# Fitting a nanobody to an S1 motif protein

An arginine on a target strand lies within reach of two loops of the starting nanobody, while a helical tryptophan meets another part of its surface. The target is an S1 motif domain-containing protein from the Terrabacteria group. All structures and outcomes here are computed rather than measured, so real binding may differ.

Target: MKINDQIVCKITGIQSYGVFVTYEDYIGLIHISEVSDQFVSSIEEILCVGDEVETVVLEIDEENKRLKLSYKQAHPINPRIQKMVKIKIGFHSLSKALPHWIEKAKK

Starting nanobody: QVQLQESGGGLVQAGGSLRLSCAASGNIMFIIKEGWYRQAPGKEREFVAGIYSGRTEYADSVKGRFTISRDNAKNTVYLQMNSLKPEDTAVYYCAATDGRDDRIYWGQGTQVTVSS

Computed backbone of the complex, before any changes:
């Protein structure tokens, strides 16, 4: 596989910052910014663990068997609608994640 | 495995400035959070500044004086420290979190000493 390939991945985990998937012997991450351009208060409203989803390969680390992937590039929306969605994208999920990281690091 | 290499520490007079750097290498594709902590002798390690998806946060004691930033092309995080005070004297540690396993990686630390 190569960058910009479309691949079908299996979702294995959902976190506030993104979605972990598997493809062959690779582990992939779909960052929340690559799930949708619209506001996403919970990724689980869109994607579920165990689902198979089509994605576009953004980056490949062949040595460590890791991928960065995009869900939104495999599921494009009308450019006019996407422009409206970008206006509504909020900060909500990112602010929740930062306090959590601070608590873990203090230990 | 992730390796963090700090640089830029040293001795500086009160009111002066320093810029710390933290270069990340290794298995870094899933690093989601980066930041700086510090530990003065006899004190617990405390949060200084953090960066997560372009958002920044600062400890109250450094707001307005310190700035965290990231150069994505170099995989390097910076801490610009201005208006330094003797109470900023500490060993400064870079930290990064891998999202896959929530492991926190630490640098070796760099000494910052602010003389009056």
């Amino acid at each position: 596989m190569k960058i910009n390939d479309q691949i079908v991945c299996k979702i294995t985990g959902i976190q506030s910052y993104g979605v972990f998937v598997t493809y062959e012997d690779y582990i992939g991450l779909i960052h929340i910014s690559e799930v949708s351009d619209q506001f996403v208060s919970s990724i689980e409203e869109i994607l579920c663990v165990g689902d198979e989803v089509e994605t576009v390969v953004l980056e490949i680390d062949e040595e460590n068997k890791r991928l960065k992937l995009s869900y939104k590039q495999a599921h494009p929306i009308n450019p006019r609608i996407q422009k409206m969605v970008k206006i509504k994208i909020g900060f909500h999920s990112l602010s929740k994640a930062l306090p959590h990281w601070i608590e873990k690091a203090k230990k | 495995q992730v390796q963090l290499q700090e640089s830029g520490g040293g001795l500086v007079q009160a009111g002066g400035s320093l810029r710390l750097s933290c270069a990340a290498s290794g298995n870094i594709m899933f690093i989601i959070k980066e930041g700086w902590y510090r530990q003065a002798p006899g004190k617990e390690r405390e949060f200084v500044a953090g960066i997560y998806s372009g958002r920044t946060e600062y400890a109250d004691s450094v707001k307005g004086r310190f700035t965290i930033s990231r150069d994505n092309a170099k995989n390097t995080v910076y801490l610009q420290m201005n208006s330094l005070k003797p109470e900023d004297t500490a060993v400064y540690y870079c930290a990064a979190t891998d999202g896959r396993d929530d492991r926190i990686y630490w640098g070796q630390g760099t000494q910052v000493t602010v003389s009056s």

Numbering runs sequentially along each chain, without an antibody numbering scheme. Substitutions are always in the binder, and target residues are marked as such. Each round modifies the template, meaning the best design so far, and is compared with it.

## Across the three binding loops

Round 1. Does binding survive N27Q/K33A/R55N/E57R intact?

Prediction: No, it weakens. In the template, N27 in CDR1 hydrogen-bonds to target R66, K33 meets target A97 and W101, and R55 and E57 in CDR2 rest against target F91, L94 and L98. Glutamine's extra length might spoil the hydrogen bond, but the variant cannot be placed reliably, so the cause stays open.

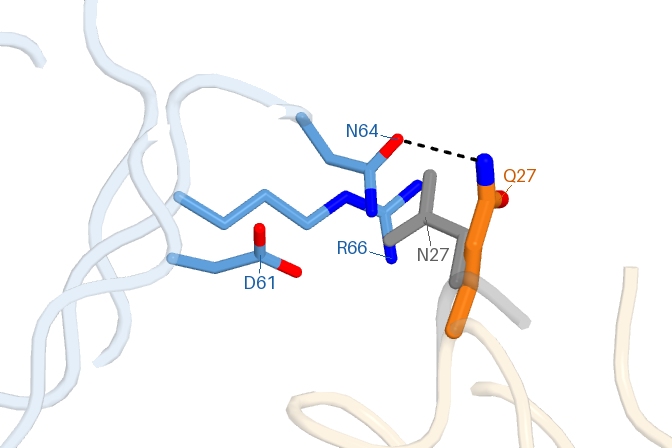
N27Q beside target D61, N64 and R66, with the old side chain gray, the new one orange and target residues blue. Throughout, dashed lines are the polar contacts of just the one model drawn; the text counts only contacts that most of the models share.

Round 2. Is the N27R/M29R/G50M/R100Y variant worth pursuing for binding?

Prediction: No, it binds far worse. Originally, M29 lies along target E59 to D61 and R66 to K68, G50 grazes target W101, and R100 in CDR3 covers target F20 and I27. Two new arginines near target R66 could be repelled, though the new pose is too uncertain to tell.

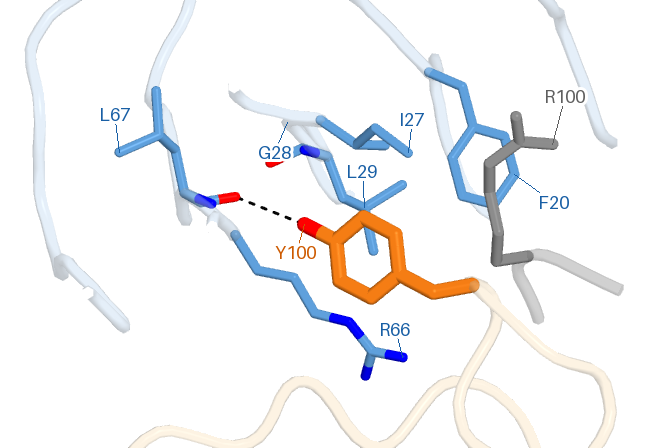
R100Y with target F20, I27 and R66.

Round 3. Does F30Y/D98Y weaken or strengthen binding to the target?

Prediction: It weakens binding greatly. Binder F30 nestles among target F20, I27, G28, L29 and R66, and binder D98 forms a salt bridge with that arginine. The substitutions add a hydroxyl to a largely nonpolar site and remove the bridge's negative charge. Either might explain why no dependable pose emerges.

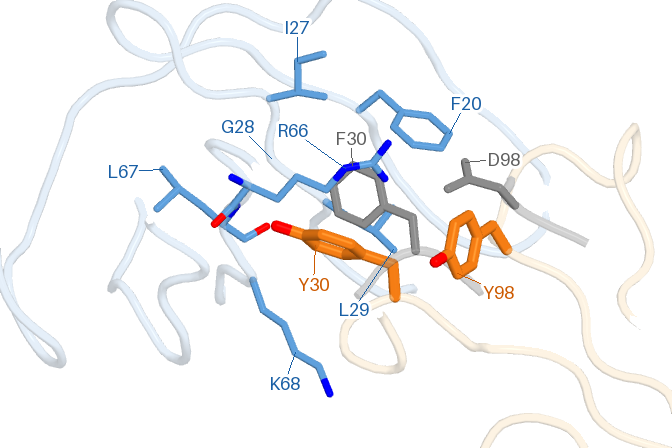
F30Y/D98Y with target F20, I27, L29 and R66.

Round 4. State how K33R/Y52S/T97I/D102S alters the interaction with the target.

Prediction: The interaction is sharply diminished. Serines replace the Y52 ring, which touches target Y17, L94 and A97, and the D102 charge, which pairs with target K104. Isoleucine cannot keep T97's hydrogen bond to target W101, and arginine adds bulk beside the same ring. With the variant's placement unresolved, none can be singled out.

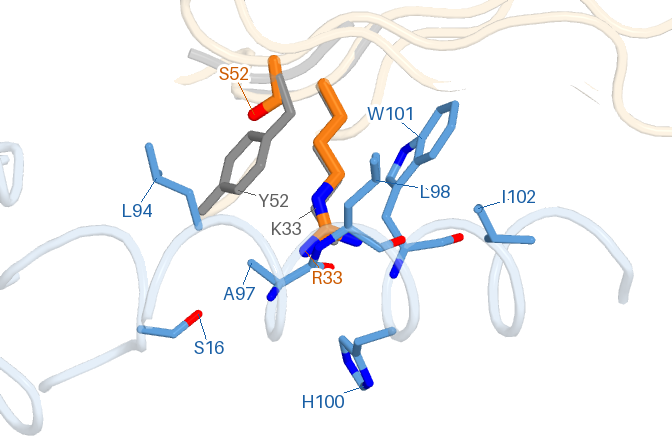
K33R/Y52S laid onto the earlier design's pose, near target L94, A97 and W101.

## CDR2, CDR3 and their neighbors

Round 5. I need a binder at least as good as the template. Does S53Y/G54R/T97L/R100Q clear that bar?

Prediction: Yes, and surpasses it, becoming the new template. Q100 keeps the contacts with target F20 and I27 and adds a hydrogen bond to target R66, plausibly because a neutral amide suits that neighbor better than another positive charge. Y53 and L97 trade hydrogen bonds for packing, Y53 against target H31 and S33, and L97 against target W101. R54 finds no lasting partner, and Y52 leaves target L94. The gain belongs to the set as a whole.

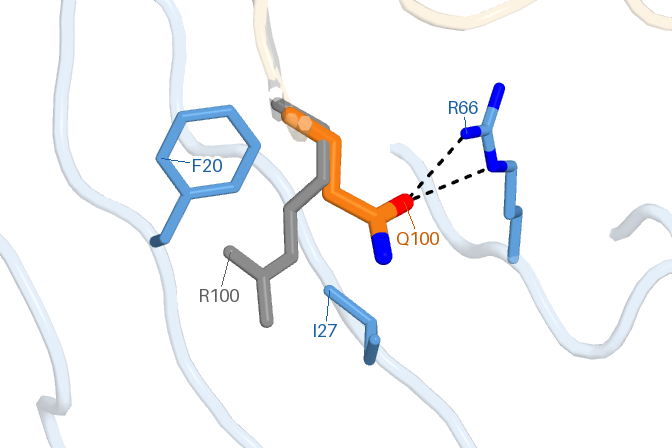
R100Q with target F20, I27 and R66.

Round 6. Does binding survive E34L/G99F intact?

Prediction: No, it weakens drastically. Binder E34 only brushes target W101, while the backbone of G99 hydrogen-bonds to target Y17. Glycine permits tight approaches and unusual backbone angles, so phenylalanine may disrupt this part of CDR3. That remains a guess, since the variant has no trustworthy pose.

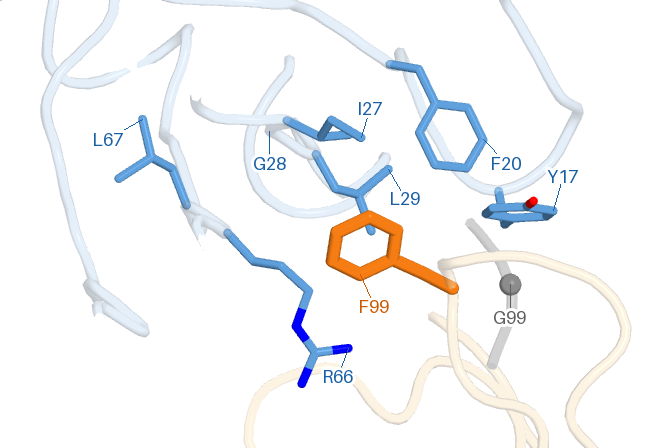
G99F with target Y17, F20 and I27.

Round 7. Is the K33A/R55G variant worth pursuing for binding?

Prediction: Yes, it binds better, and both substitutions carry forward. Alanine still touches target W101, and neither R55 nor its replacement has a steady partner. The binder shifts, so that Y53 leaves target S33, meets target S16 and Y17, and hydrogen-bonds to the S16 backbone. Trimming two long, charged side chains may allow this fit. K33A also appears in round 1, so its company or the template evidently matters.

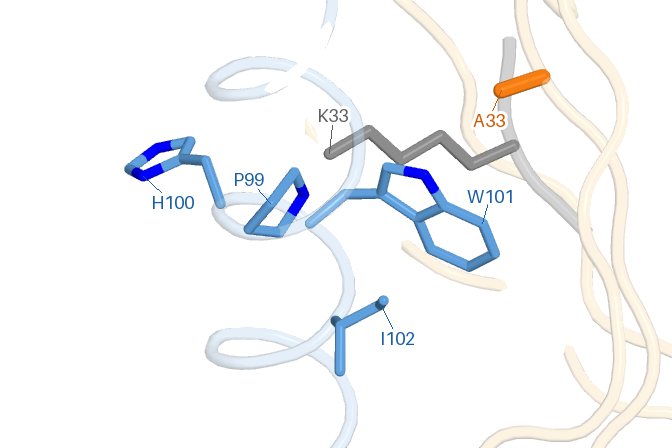
K33A beside target H100, W101 and I102.

## Around target R66 and W101

Round 8. Does N27F/I104L weaken or strengthen binding to the target?

Prediction: It weakens binding severely. F27 still touches target N64 but loses target R66, having no polar group to keep the hydrogen bond. Binder Q100 loses its bond to that arginine too. In CDR3, L104 retains target A105 but gives up target W101 and K104. Binder Y52 gains contact with the tryptophan, apparently too little to compensate.

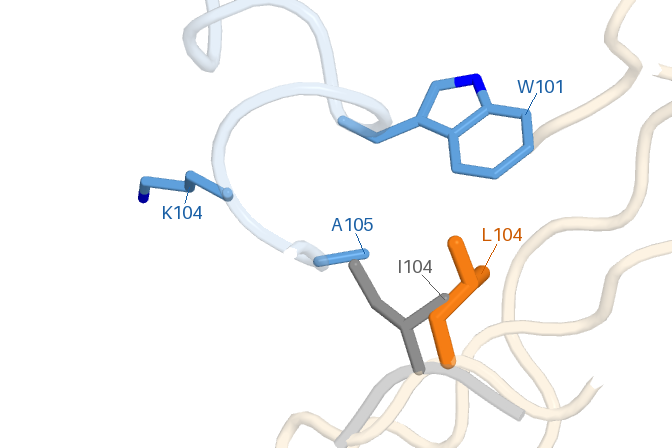
I104L with target W101, K104 and A105.

Round 9. State how N27R/Y53F alters the interaction with the target.

Prediction: The interaction is diminished. R27 stays beside target N64 and R66, but like charges now sit close together where a hydrogen bond used to be. F53 keeps target S16, Y17 and I32 and swaps target H31 for F91, yet lacks the hydroxyl to bond with the S16 backbone. Both polar losses probably matter.

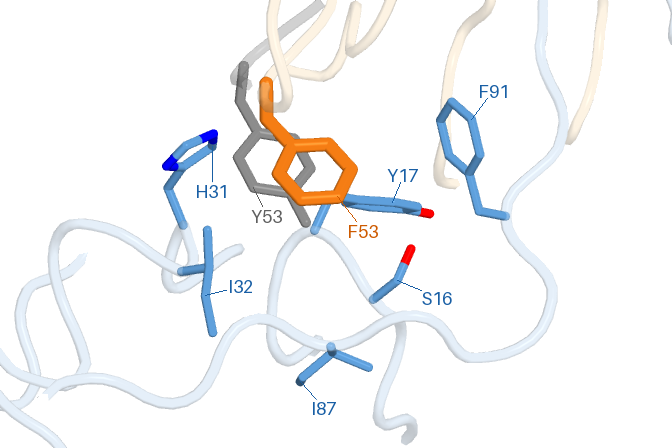
Y53F near target S16, Y17, H31 and F91, with the old binder laid onto the new pose.

Round 10. Is N27Y/F30Y at least as good a binder as the template?

Prediction: No, it falls far short. The model cannot settle on how this variant sits. Both CDR1 positions normally touch target R66, and tyrosines may be too large to preserve N27's hydrogen bond and F30's close fit.

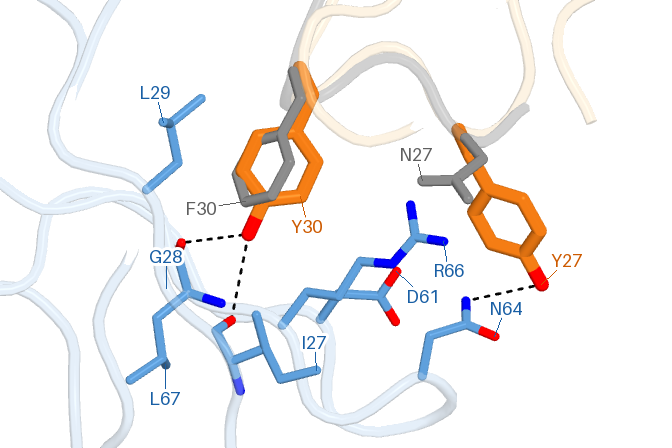
N27Y/F30Y with target I27, L29, N64 and R66.

Round 11. Does binding survive G35R/L97P intact?

Prediction: No, it weakens. Glycine 35 skims target W101, and arginine only adds glancing contact with target L98 and I102, nonpolar partners ill suited to a charge. Proline keeps L97's contact with the tryptophan but may constrain CDR3. Elsewhere, Y53 loses its packing against target S16, and R54 leaves target L94.

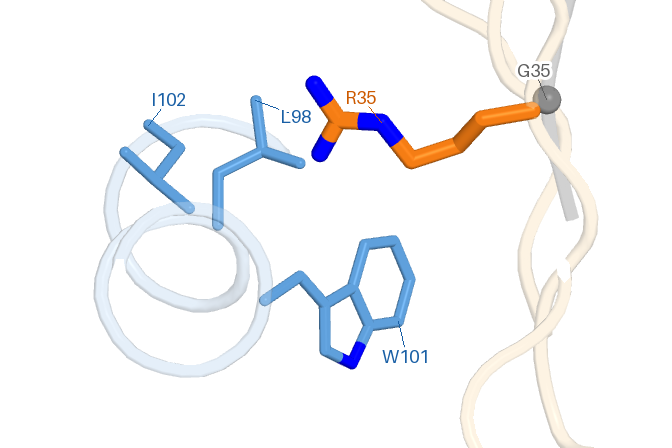
G35R with target L98, W101 and I102.

Round 12. Is the F30Y/I104E variant worth pursuing for binding?

Prediction: No, it binds much worse. Glutamate could in principle pair with target K104, but it replaces an isoleucine that also rests against target W101 and A105. F30Y again adds a hydroxyl near target F20 and I27. Its recurrence in poorly placed variants makes it suspect, although it is never tested alone.

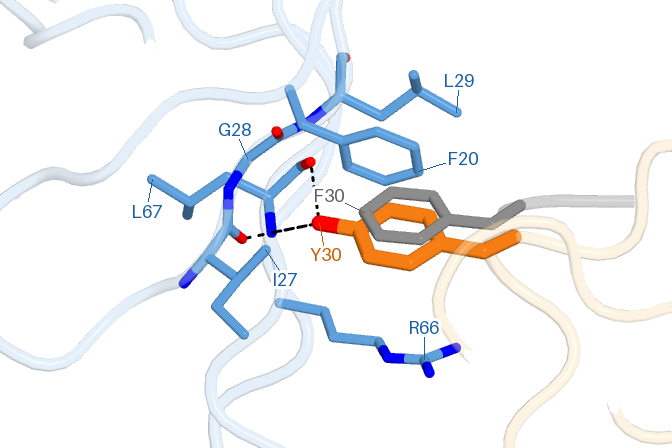
F30Y among target F20, I27, G28 and L29.

## CDR2 with CDR1 and CDR3

Round 13. Does M29L/Y52D weaken or strengthen binding to the target?

Prediction: It strengthens binding, and this variant becomes the template. Binder L29 keeps methionine's contacts with target E59, D61 and R66 to K68, losing only target I60. D52 scarcely reaches target L98, whereas tyrosine lay against both L94 and L98. R54 gains target L98, and I104 leaves target W101. The contacts do not readily explain the gain, though leucine's lower flexibility may help.

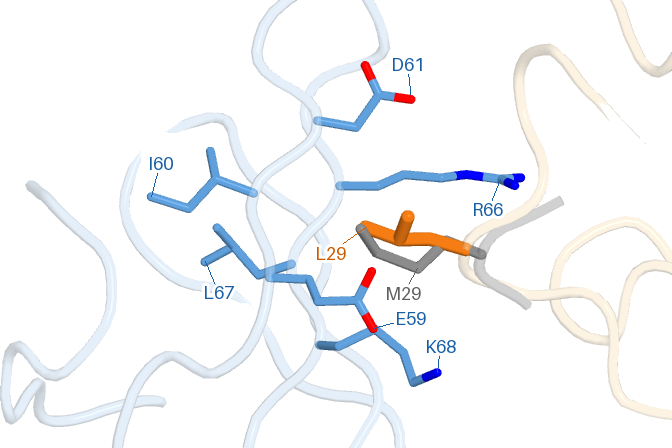
M29L with target E59, D61, R66 and K68.

Round 14. State how Y53V/D98E alters the interaction with the target.

Prediction: The interaction is greatly diminished. Valine touches only target S33, giving up tyrosine's hydrogen bond and its contacts with target S16, Y17, I32 and L94. E98 keeps the salt bridge to target R66, but the binder shifts. N27 gains a bond to target N64, while binder L29, Y37 and F47 each lose a contact. The missing ring is a likely cause, though the longer acid may contribute.

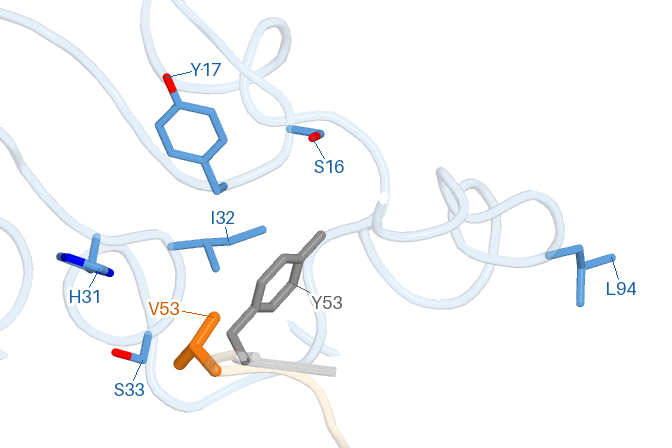
Y53V with target S16, Y17, I32 and S33.

Round 15. Does E57N/D101T meet the standard the template sets?

Prediction: Yes, and surpasses it, so both substitutions are kept. E57 lies against target L98 and I102, whereas N57 meets target S95. Withdrawing a charge from nonpolar neighbors may be the benefit. T101 just grazes target R66, where D101 had no steady partner. The gain comes despite losing the D102 salt bridge to target K104, Y37's contact with target A105 and R54's with target L98.

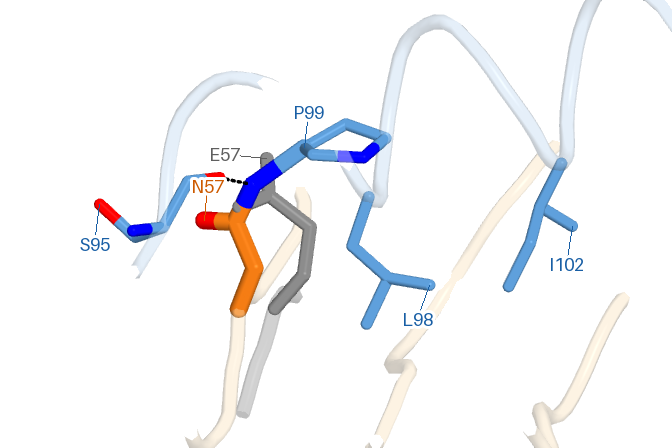
E57N with target S95, L98 and I102.

Round 16. Does binding survive F30Q/R54Y intact?

Prediction: No, it weakens dramatically. Glutamine replaces the ring that sits against target F20, I27 and L29 with a polar amide. R54 makes only light contact with target S16, H92 and S93, so position 30 seems the likelier cause, but the variant's uncertain pose cannot confirm it.

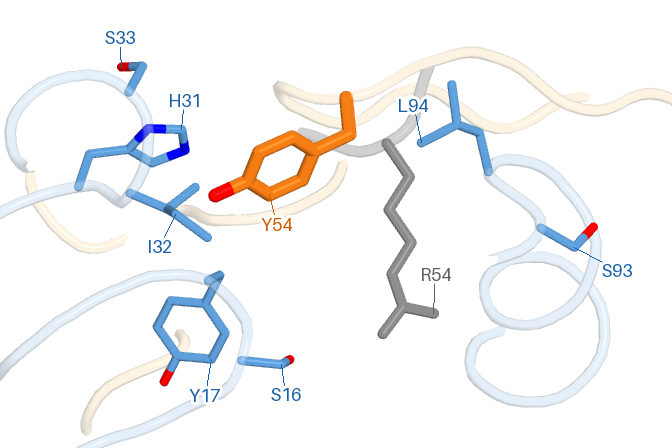
R54Y laid onto the earlier design's pose, near target S16, Y17 and S93.

## The whole interface

The best design is the round 15 template, carrying M29L/K33A/Y52D/S53Y/G54R/R55G/E57N/T97L/R100Q/D101T. Its interface is modelled with confidence, and it is predicted to bind far better than the starting nanobody.

Final nanobody: QVQLQESGGGLVQAGGSLRLSCAASGNILFIIAEGWYRQAPGKEREFVAGIDYRGTNYADSVKGRFTISRDNAKNTVYLQMNSLKPEDTAVYYCAALDGQTDRIYWGQGTQVTVSS

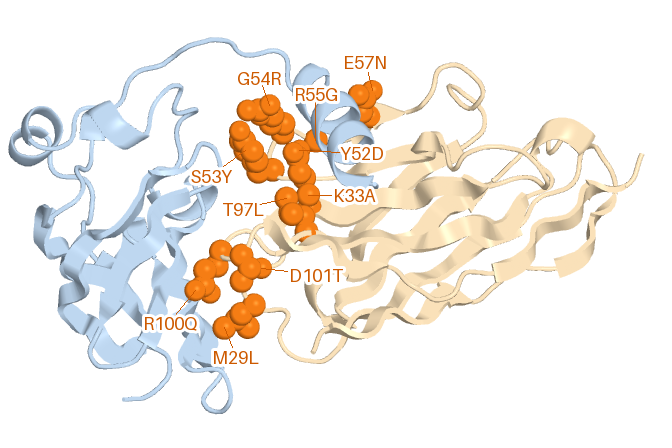
The final complex, with the target pale blue, the binder pale orange and side chains that differ from the start as orange spheres.

The predictions favor surrounding target R66 with complementary partners: neutral amides at binder positions 27 and 100, aspartate at 98, and leucine at 29 lying alongside. They favor phenylalanine at 30 for the nonpolar patch around target F20 and I27, tyrosine at 53 for both packing and a hydrogen bond at target S16, and glycine at 99 against target Y17. Beside target W101, alanine at 33 and leucine at 97 are enough, and a neutral asparagine at 57 suits target S95.

They disfavor larger or positively charged residues at 27, polar groups at 30, bulk at 35 or 99, and loss of the hydroxyl or ring at 53. Because every round combines substitutions, each preference is an inference from how those combinations fare.